Mutating a Minibinder Against a Spiroplasma BspA Protein

The target is a BspA family leucine-rich repeat surface protein from Spiroplasma, or possibly one domain of it: MPKTIKEVPDKLPSEITSLNFMFLGASQFNQDLSTWDVSRVEDMVGTFANTLAFNQDISKWDSSKVVDMGYMFYKASLFNKDLSKWNVNEVLWHGWFAKNSEFENDPNKWPKFKN

The starting design is a minibinder of 81 residues: MKKKEMLERLEKIKEDLIEGQELVDEDSPFYELYEAMIEDADYVKEIIDSDEDDEHKQRLFDAFSKHFEKLRKAVEEELAQ

Modelled complex:
Amino acid sequence: MPKTIKEVPDKLPSEITSLNFMFLGASQFNQDLSTWDVSRVEDMVGTFANTLAFNQDISKWDSSKVVDMGYMFYKASLFNKDLSKWNVNEVLWHGWFAKNSEFENDPNKWPKFKN
Amino acid sequence: MKKKEMLERLEKIKEDLIEGQELVDEDSPFYELYEAMIEDADYVKEIIDSDEDDEHKQRLFDAFSKHFEKLRKAVEEELAQ
Repeated sequence: MPKTIKEVPDKLPSEITSLNFMFLGASQFNQDLSTWDVSRVEDMVGTFANTLAFNQDISKWDSSKVVDMGYMFYKASLFNKDLSKWNVNEVLWHGWFAKNSEFENDPNKWPKFKN
Repeated sequence: MKKKEMLERLEKIKEDLIEGQELVDEDSPFYELYEAMIEDADYVKEIIDSDEDDEHKQRLFDAFSKHFEKLRKAVEEELAQ
């Protein structure tokens, strides 16, 4: 799990409800994830933390069941896609969402967290 | 939760983070995240000690504690294999 993932399948298995730490520290990963169905995912803690190359458009992900996005882009060097249309109505925790990342500089592109 | 209890639990979390970091290799992606959370424990303490309202302090502490528990579980699973 803590290994630096370089490739993933085009389809996310439907039984997966957590993406916690999936790409943590994945310095070379930049595969298109737009075809992943994340509609059953409930947790995205640290999913892209410390990524150096990831900058694929995931704006079409269905985030409506996600409750936790803490550290999701912590220290993410390149990510800058517009996530402002994500449904984050169920998100309860989003601490350190983009701290120390390039994305921290573009708050207009962040999901519109209720807090 | 009272300020004193939050500070005691936060100190325990920080101790657990330091111990957990010693269990992972320095080249593990978890190592750097541990380092970040150890630093963030100091930030959370600073807020708890400040004049912020109690609801804000509680929300920040709860978020930090929740993230710590998720990190701890992920590392325990890695080490158990």

The site lies largely in the target's loops. It offers a hydrophobic patch at Phe21 and Leu24, an acidic pair, Asp43 and Asp68, near Val45, and the aromatic rings of Tyr71, Tyr74, Trp93 and Trp96. The binder meets it with helices 2 and 3.

Every structure and outcome here is computed, and none is measured. Each round mutates the current lead, and its mutations carry forward only if the variant ranks higher.

Round 1. What do P29I in helix 2 and K66W in helix 3 do to the starting design?

Prediction: The variant ranks lower. Ile29 keeps proline's contact with target Leu24 and reaches Asn50 and Tyr74, but Trp66 gives up lysine's packing against target Trp93. The binder shifts, and its Glu32 loses a hydrogen bond to Asn50. Larger hydrophobic side chains do not guarantee a better fit.

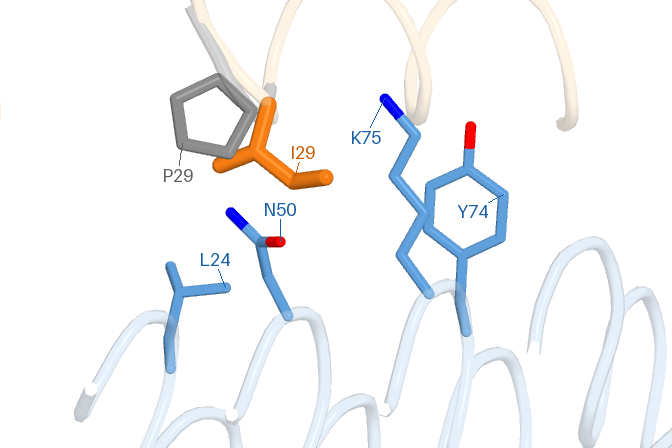
P29I near target Leu24, Asn50 and Tyr74, with the old binder laid onto the new pose, the old side chain gray, the new orange and the target's residues blue. Each close-up shows one of several predicted models, with close polar atoms joined by dashes; the text follows the consensus of the predictions, so the two can differ.

Round 2. What if two lysines in helix 3 change, through K66D and K70L?

Prediction: The pair is deleterious. Leu70 finds target Phe21 but forfeits lysine's salt bridges to Asp43 and Asp68, while Asp66 lets go of target Trp93. A more negative helix probably suits this acidic region poorly.

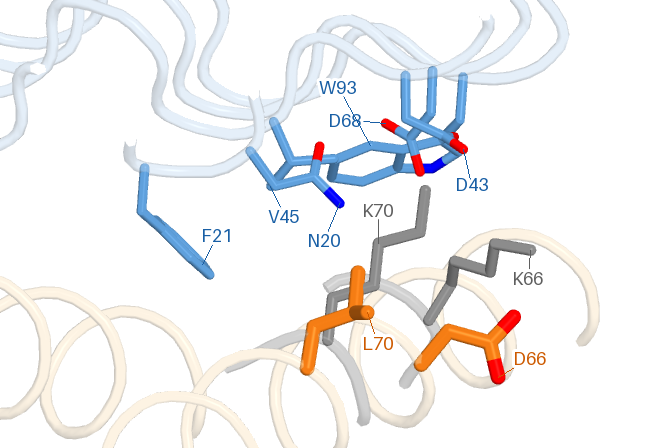
K66D and K70L with target Phe21, Asp43, Asp68 and Trp93.

Round 3. How does H56F, in helix 3, fare alone?

Prediction: A weaker binder is expected. Neither side chain steadily touches the target. Elsewhere, binder Leu60 moves from target Trp96 to Trp93, and binder Val44 and Lys66 lose their packing, but the contacts do not explain how position 56 would cause this.

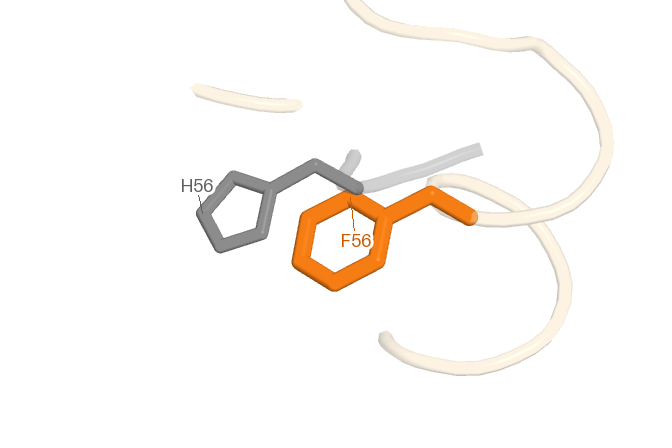
H56F, with no target residue close enough to draw.

Round 4. What follows from D40N in helix 2 with F64L in helix 3?

Prediction: This variant ranks higher and becomes the current lead. Asn40 gives up aspartate's salt bridge to target Lys99, keeps the hydrogen bond to Tyr71 and adds one to Trp96. Leu64 only grazes target Tyr71, whereas phenylalanine lay against Trp96. That tryptophan also leaves binder Val44 and Leu60 for Ala36 and Glu39. A neutral amide may suit these aromatic neighbours better than a charge, though either mutation could be responsible.

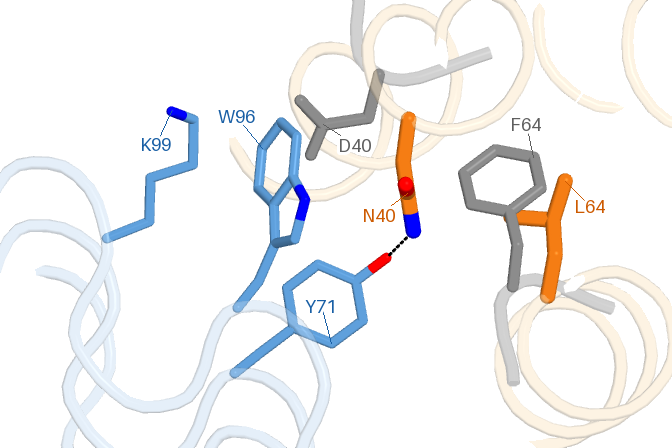
D40N and F64L with target Tyr71, Trp96 and Lys99.

Round 5. Where does D27R, in a binder loop, rank when joined by L33S in helix 2?

Prediction: Far lower, and the binder can no longer be placed reliably. In the current lead, Asp27 touches target Met1, and Leu33 nestles among target Phe21, Leu24 and Tyr71. A small polar serine probably leaves that hydrophobic space unfilled, although the charge reversal may contribute.

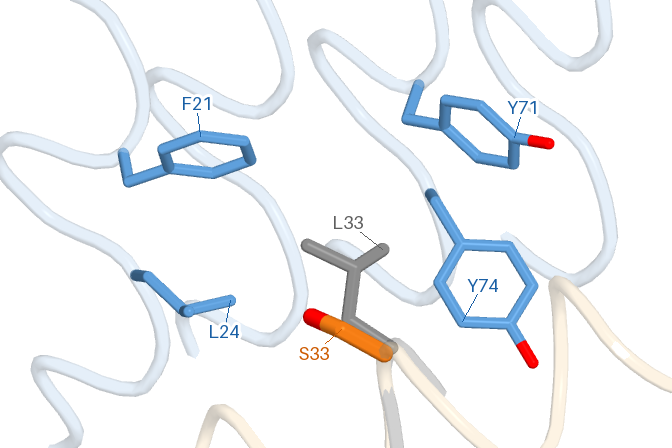
L33S laid onto the earlier design's pose, among target Phe21, Leu24, Tyr71 and Tyr74.

Round 6. What about M37R in helix 2 and L71V in helix 3?

Prediction: They are strongly deleterious, leaving the binding mode uncertain. Beforehand, Met37 rests on target Tyr71 and Leu71 brushes target Phe21. Adding a charge and shortening a hydrophobic side chain could disturb the interface or the packing between the binder's helices.

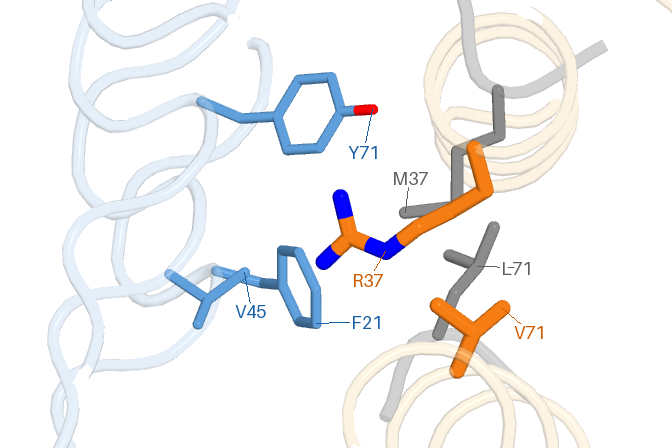
M37R and L71V with target Phe21, Val45 and Tyr71.

Round 7. How does the design respond to F30V in helix 2 plus K70H?

Prediction: It is expected to be a much weaker binder, and no dependable complex emerges. The current lead sets Phe30 against target Leu24, while its Lys70 touches target Phe21 and pairs with Asp43 and Asp68. Valine is smaller than phenylalanine, and histidine is shorter than lysine and mostly uncharged, so both roles may suffer.

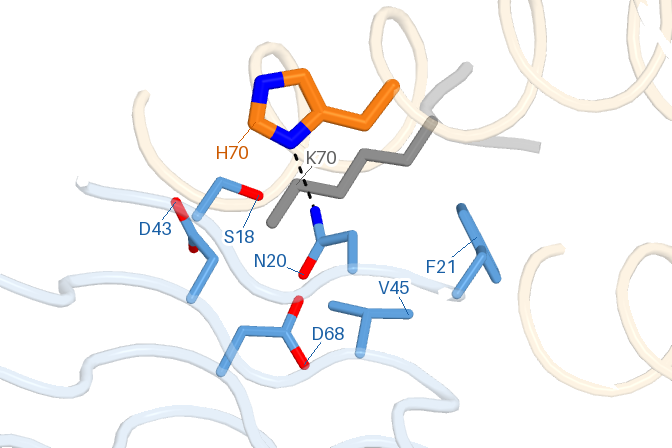
K70H with target Phe21, Asp43, Val45 and Asp68.

Round 8. What happens when L33M alone swaps one hydrophobic side chain for another?

Prediction: The design ranks far lower. The binder adopts a different pose, with Met33 against target Ile16 and Met22 instead of Phe21, Leu24 and Tyr71. Because this mutation is isolated, it suggests that leucine's branched shape matters as well as its hydrophobicity.

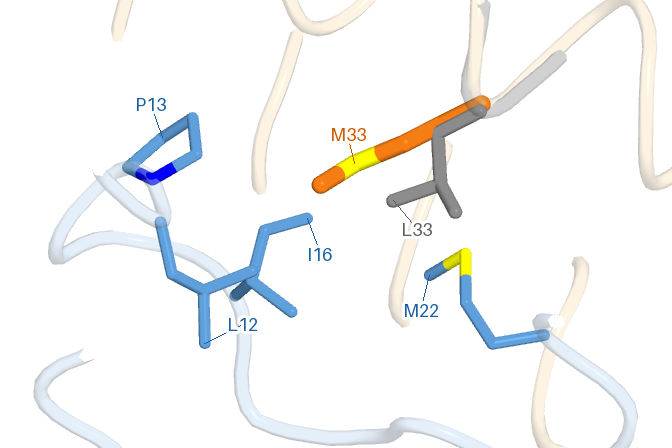
L33M near target Ile16 and Met22, with the old binder laid onto the new pose.

Round 9. What comes of E32Y in helix 2 together with K70E?

Prediction: The combination is strongly deleterious, with no trustworthy placement of the binder. In the current lead, Glu32 forms a salt bridge with target Lys75, which tyrosine cannot do. Glu70 would face target Asp43 and Asp68, plausibly turning attraction into repulsion.

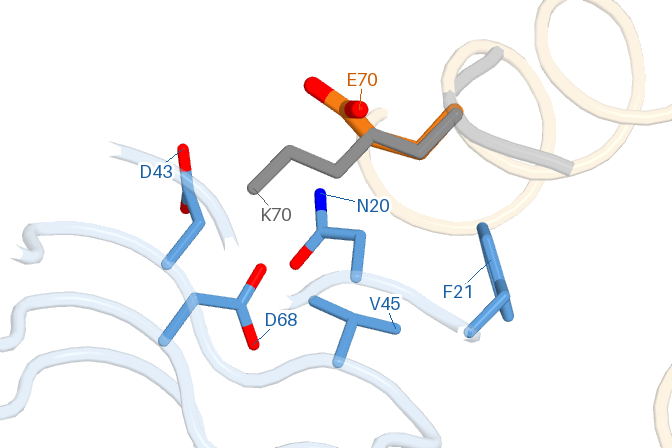
K70E laid onto the earlier design's pose, near target Phe21, Asp43 and Asp68.

Round 10. Where do Y43H in helix 2 and L60E in helix 3 leave the design?

Prediction: It ranks higher, and both mutations join the current lead. Neither position has a lasting target contact before or after, so the contacts offer no explanation. More polar side chains may simply suit these parts of the binder.

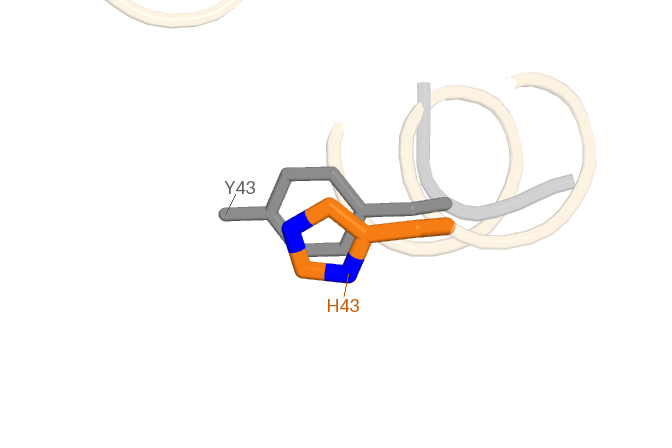
Y43H, with no target residue close enough to draw.

Round 11. What should we expect from D27E and F30R?

Prediction: A much weaker binder is expected. Glu27 loses aspartate's faint contact with target Met1 and Pro2. Arg30 still meets target Leu24 but not Phe21, which Phe30 also reaches in the current lead. Replacing a ring with a charge beside this hydrophobic patch is the likelier cost, though the pairing leaves that unproven.

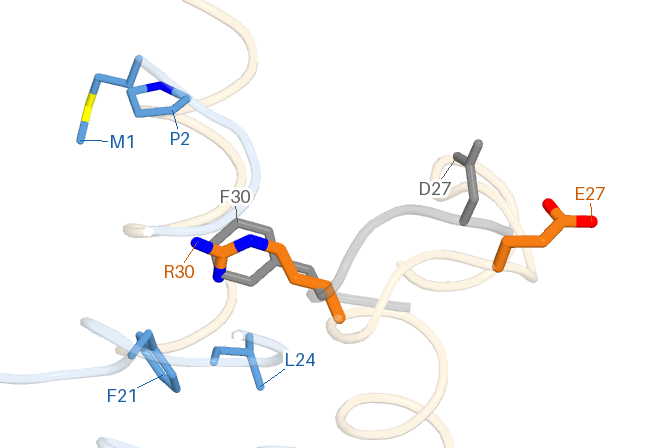
D27E and F30R with target Met1, Pro2, Phe21 and Leu24.

Round 12. How do R59T and H67E, both in helix 3, compare with the current lead?

Prediction: They are about neutral and are not kept. Thr59 exchanges arginine's contact with target Asn115 for a light touch on Leu92 and Trp93. Glu67 retains histidine's packing against target Val45 and Tyr71, but loses the hydrogen bond to Asp68 and puts a like charge beside it. New contacts, from binder Glu32 to target Asn50 and binder Ala36 to target Tyr71, may compensate.

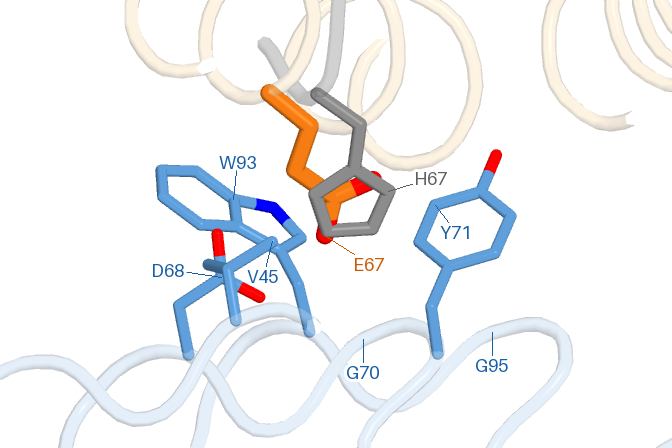
H67E with target Val45, Asp68, Tyr71 and Trp93.

Round 13. What is the effect of L64P and K66G in helix 3?

Prediction: The result ranks lower. Position 64 loses its slight contact with target Tyr71, and position 66 no longer reaches target Trp93. Proline and glycine both tend to destabilize helices, which may add to the cost.

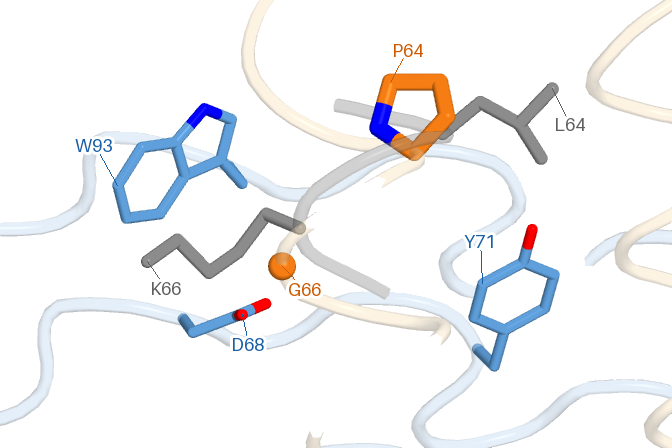
L64P and K66G with target Asp68, Tyr71 and Trp93.

Round 14. And K66R by itself?

Prediction: It is beneficial and enters the current lead. Arg66 keeps the packing against target Trp93 and adds salt bridges to Asp43 and Asp68. Binder Lys70 releases target Asp68, stays with Asp43 and gains Val45. Arginine's long reach and broad charged tip appear to let it serve the ring and the acids at once.

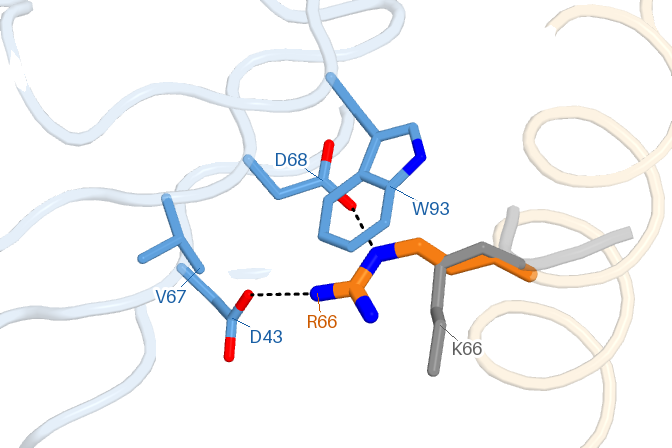
K66R with target Asp43, Val67, Asp68 and Trp93.

Round 15. What does arginine do at other positions, as E32R and K70R?

Prediction: This pair ranks far lower. Arg70 pairs with target Asp43 and Asp68 but leaves Val45. Arg32 loses glutamate's hydrogen bond to target Asn50 and only skims Asn50, Tyr74 and the positively charged Lys75. Binder Asn40 also loses its hydrogen bond to target Trp96, so a disturbed helix 2 may outweigh the added charge pairing.

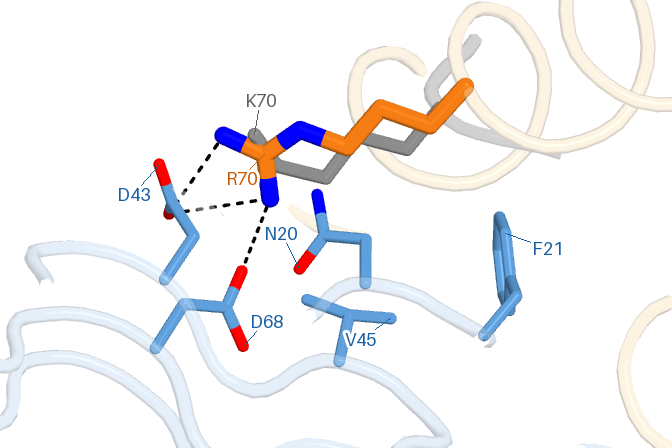
K70R with target Phe21, Asp43, Val45 and Asp68.

Round 16. How do the larger side chains of N40Q and L71W fare?

Prediction: Together they are strongly deleterious. Gln40 keeps the hydrogen bond to target Tyr71 and lies against Trp93 and Trp96, but no longer hydrogen-bonds to Trp96. Binder Trp71 covers target Phe21 and Leu24, where leucine only brushed Phe21. Meanwhile binder Phe30 leaves Phe21, and binder Ala36 and Glu39 leave Trp96. The added bulk seems to displace existing contacts.

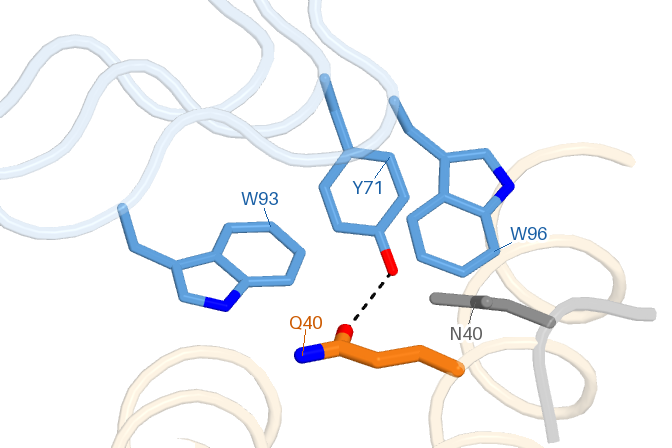
N40Q with target Tyr71, Trp93 and Trp96.

Round 17. What do E32D and R66Y bring?

Prediction: The variant is expected to bind much more weakly. Asp32 keeps the hydrogen bond to target Asn50 and adds a salt bridge to Lys75. Tyr66 stays on target Trp93 but offers only a hydrogen bond to Asp43 in place of arginine's salt bridges. The lost positive charge is a plausible cause, though binder Phe30 also slips off target Phe21 and neither mutation is isolated.

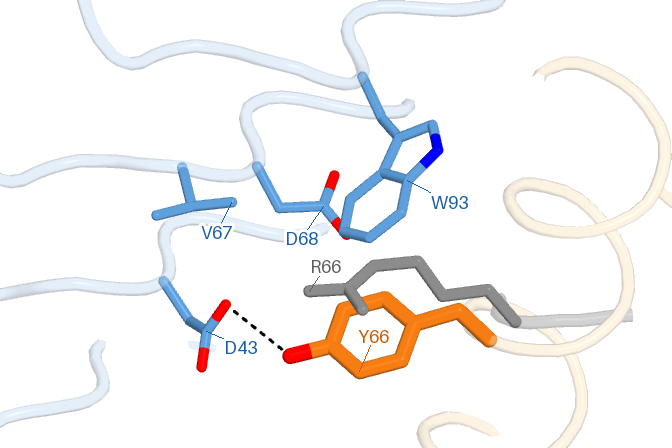
R66Y with target Asp43, Val67, Asp68 and Trp93.

The best design overall is the lead from round 14, carrying D40N, Y43H, L60E, F64L and K66R. It ranks far higher than the start, and its interface is predicted with confidence.

Its sequence is: MKKKEMLERLEKIKEDLIEGQELVDEDSPFYELYEAMIENADHVKEIIDSDEDDEHKQREFDALSRHFEKLRKAVEEELAQ

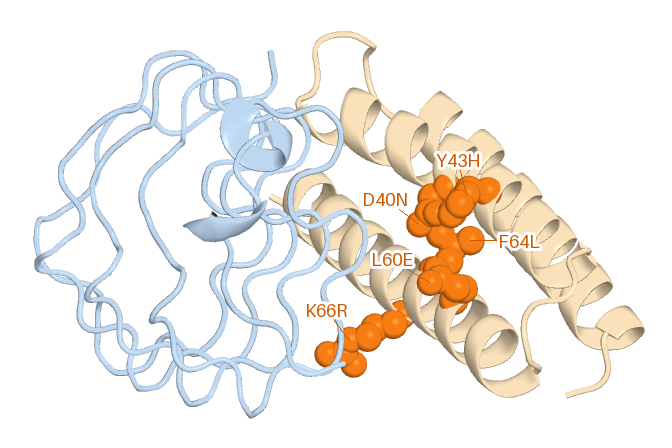
The whole final complex, with the target pale blue, the binder pale orange and the side chains that differ from the start as orange spheres.

What, then, does this target want from a binder? On helix 2, the predictions favor hydrophobic side chains of particular shapes: Phe30 and especially Leu33 over target Phe21 and Leu24, with Met37 against target Tyr71. They also favor Glu32 near target Asn50 and a short neutral amide, Asn40, hydrogen-bonded to target Tyr71 and Trp96. Of these positions, only 33 is tested alone.

On helix 3, they favor long, positively charged side chains facing target Asp43 and Asp68. Arg66, which also rests on target Trp93, has the clearest support, and every pair of mutations that replaces Lys70 ranks lower. Binder His67 lies against target Val45 and Tyr71 but appears more tolerant of change.

The predictions argue against replacing Leu33, bringing charges onto the hydrophobic patch, removing positive charge at binder positions 66 and 70, or putting proline and glycine into helix 3. A new contact is best judged alongside whatever it displaces.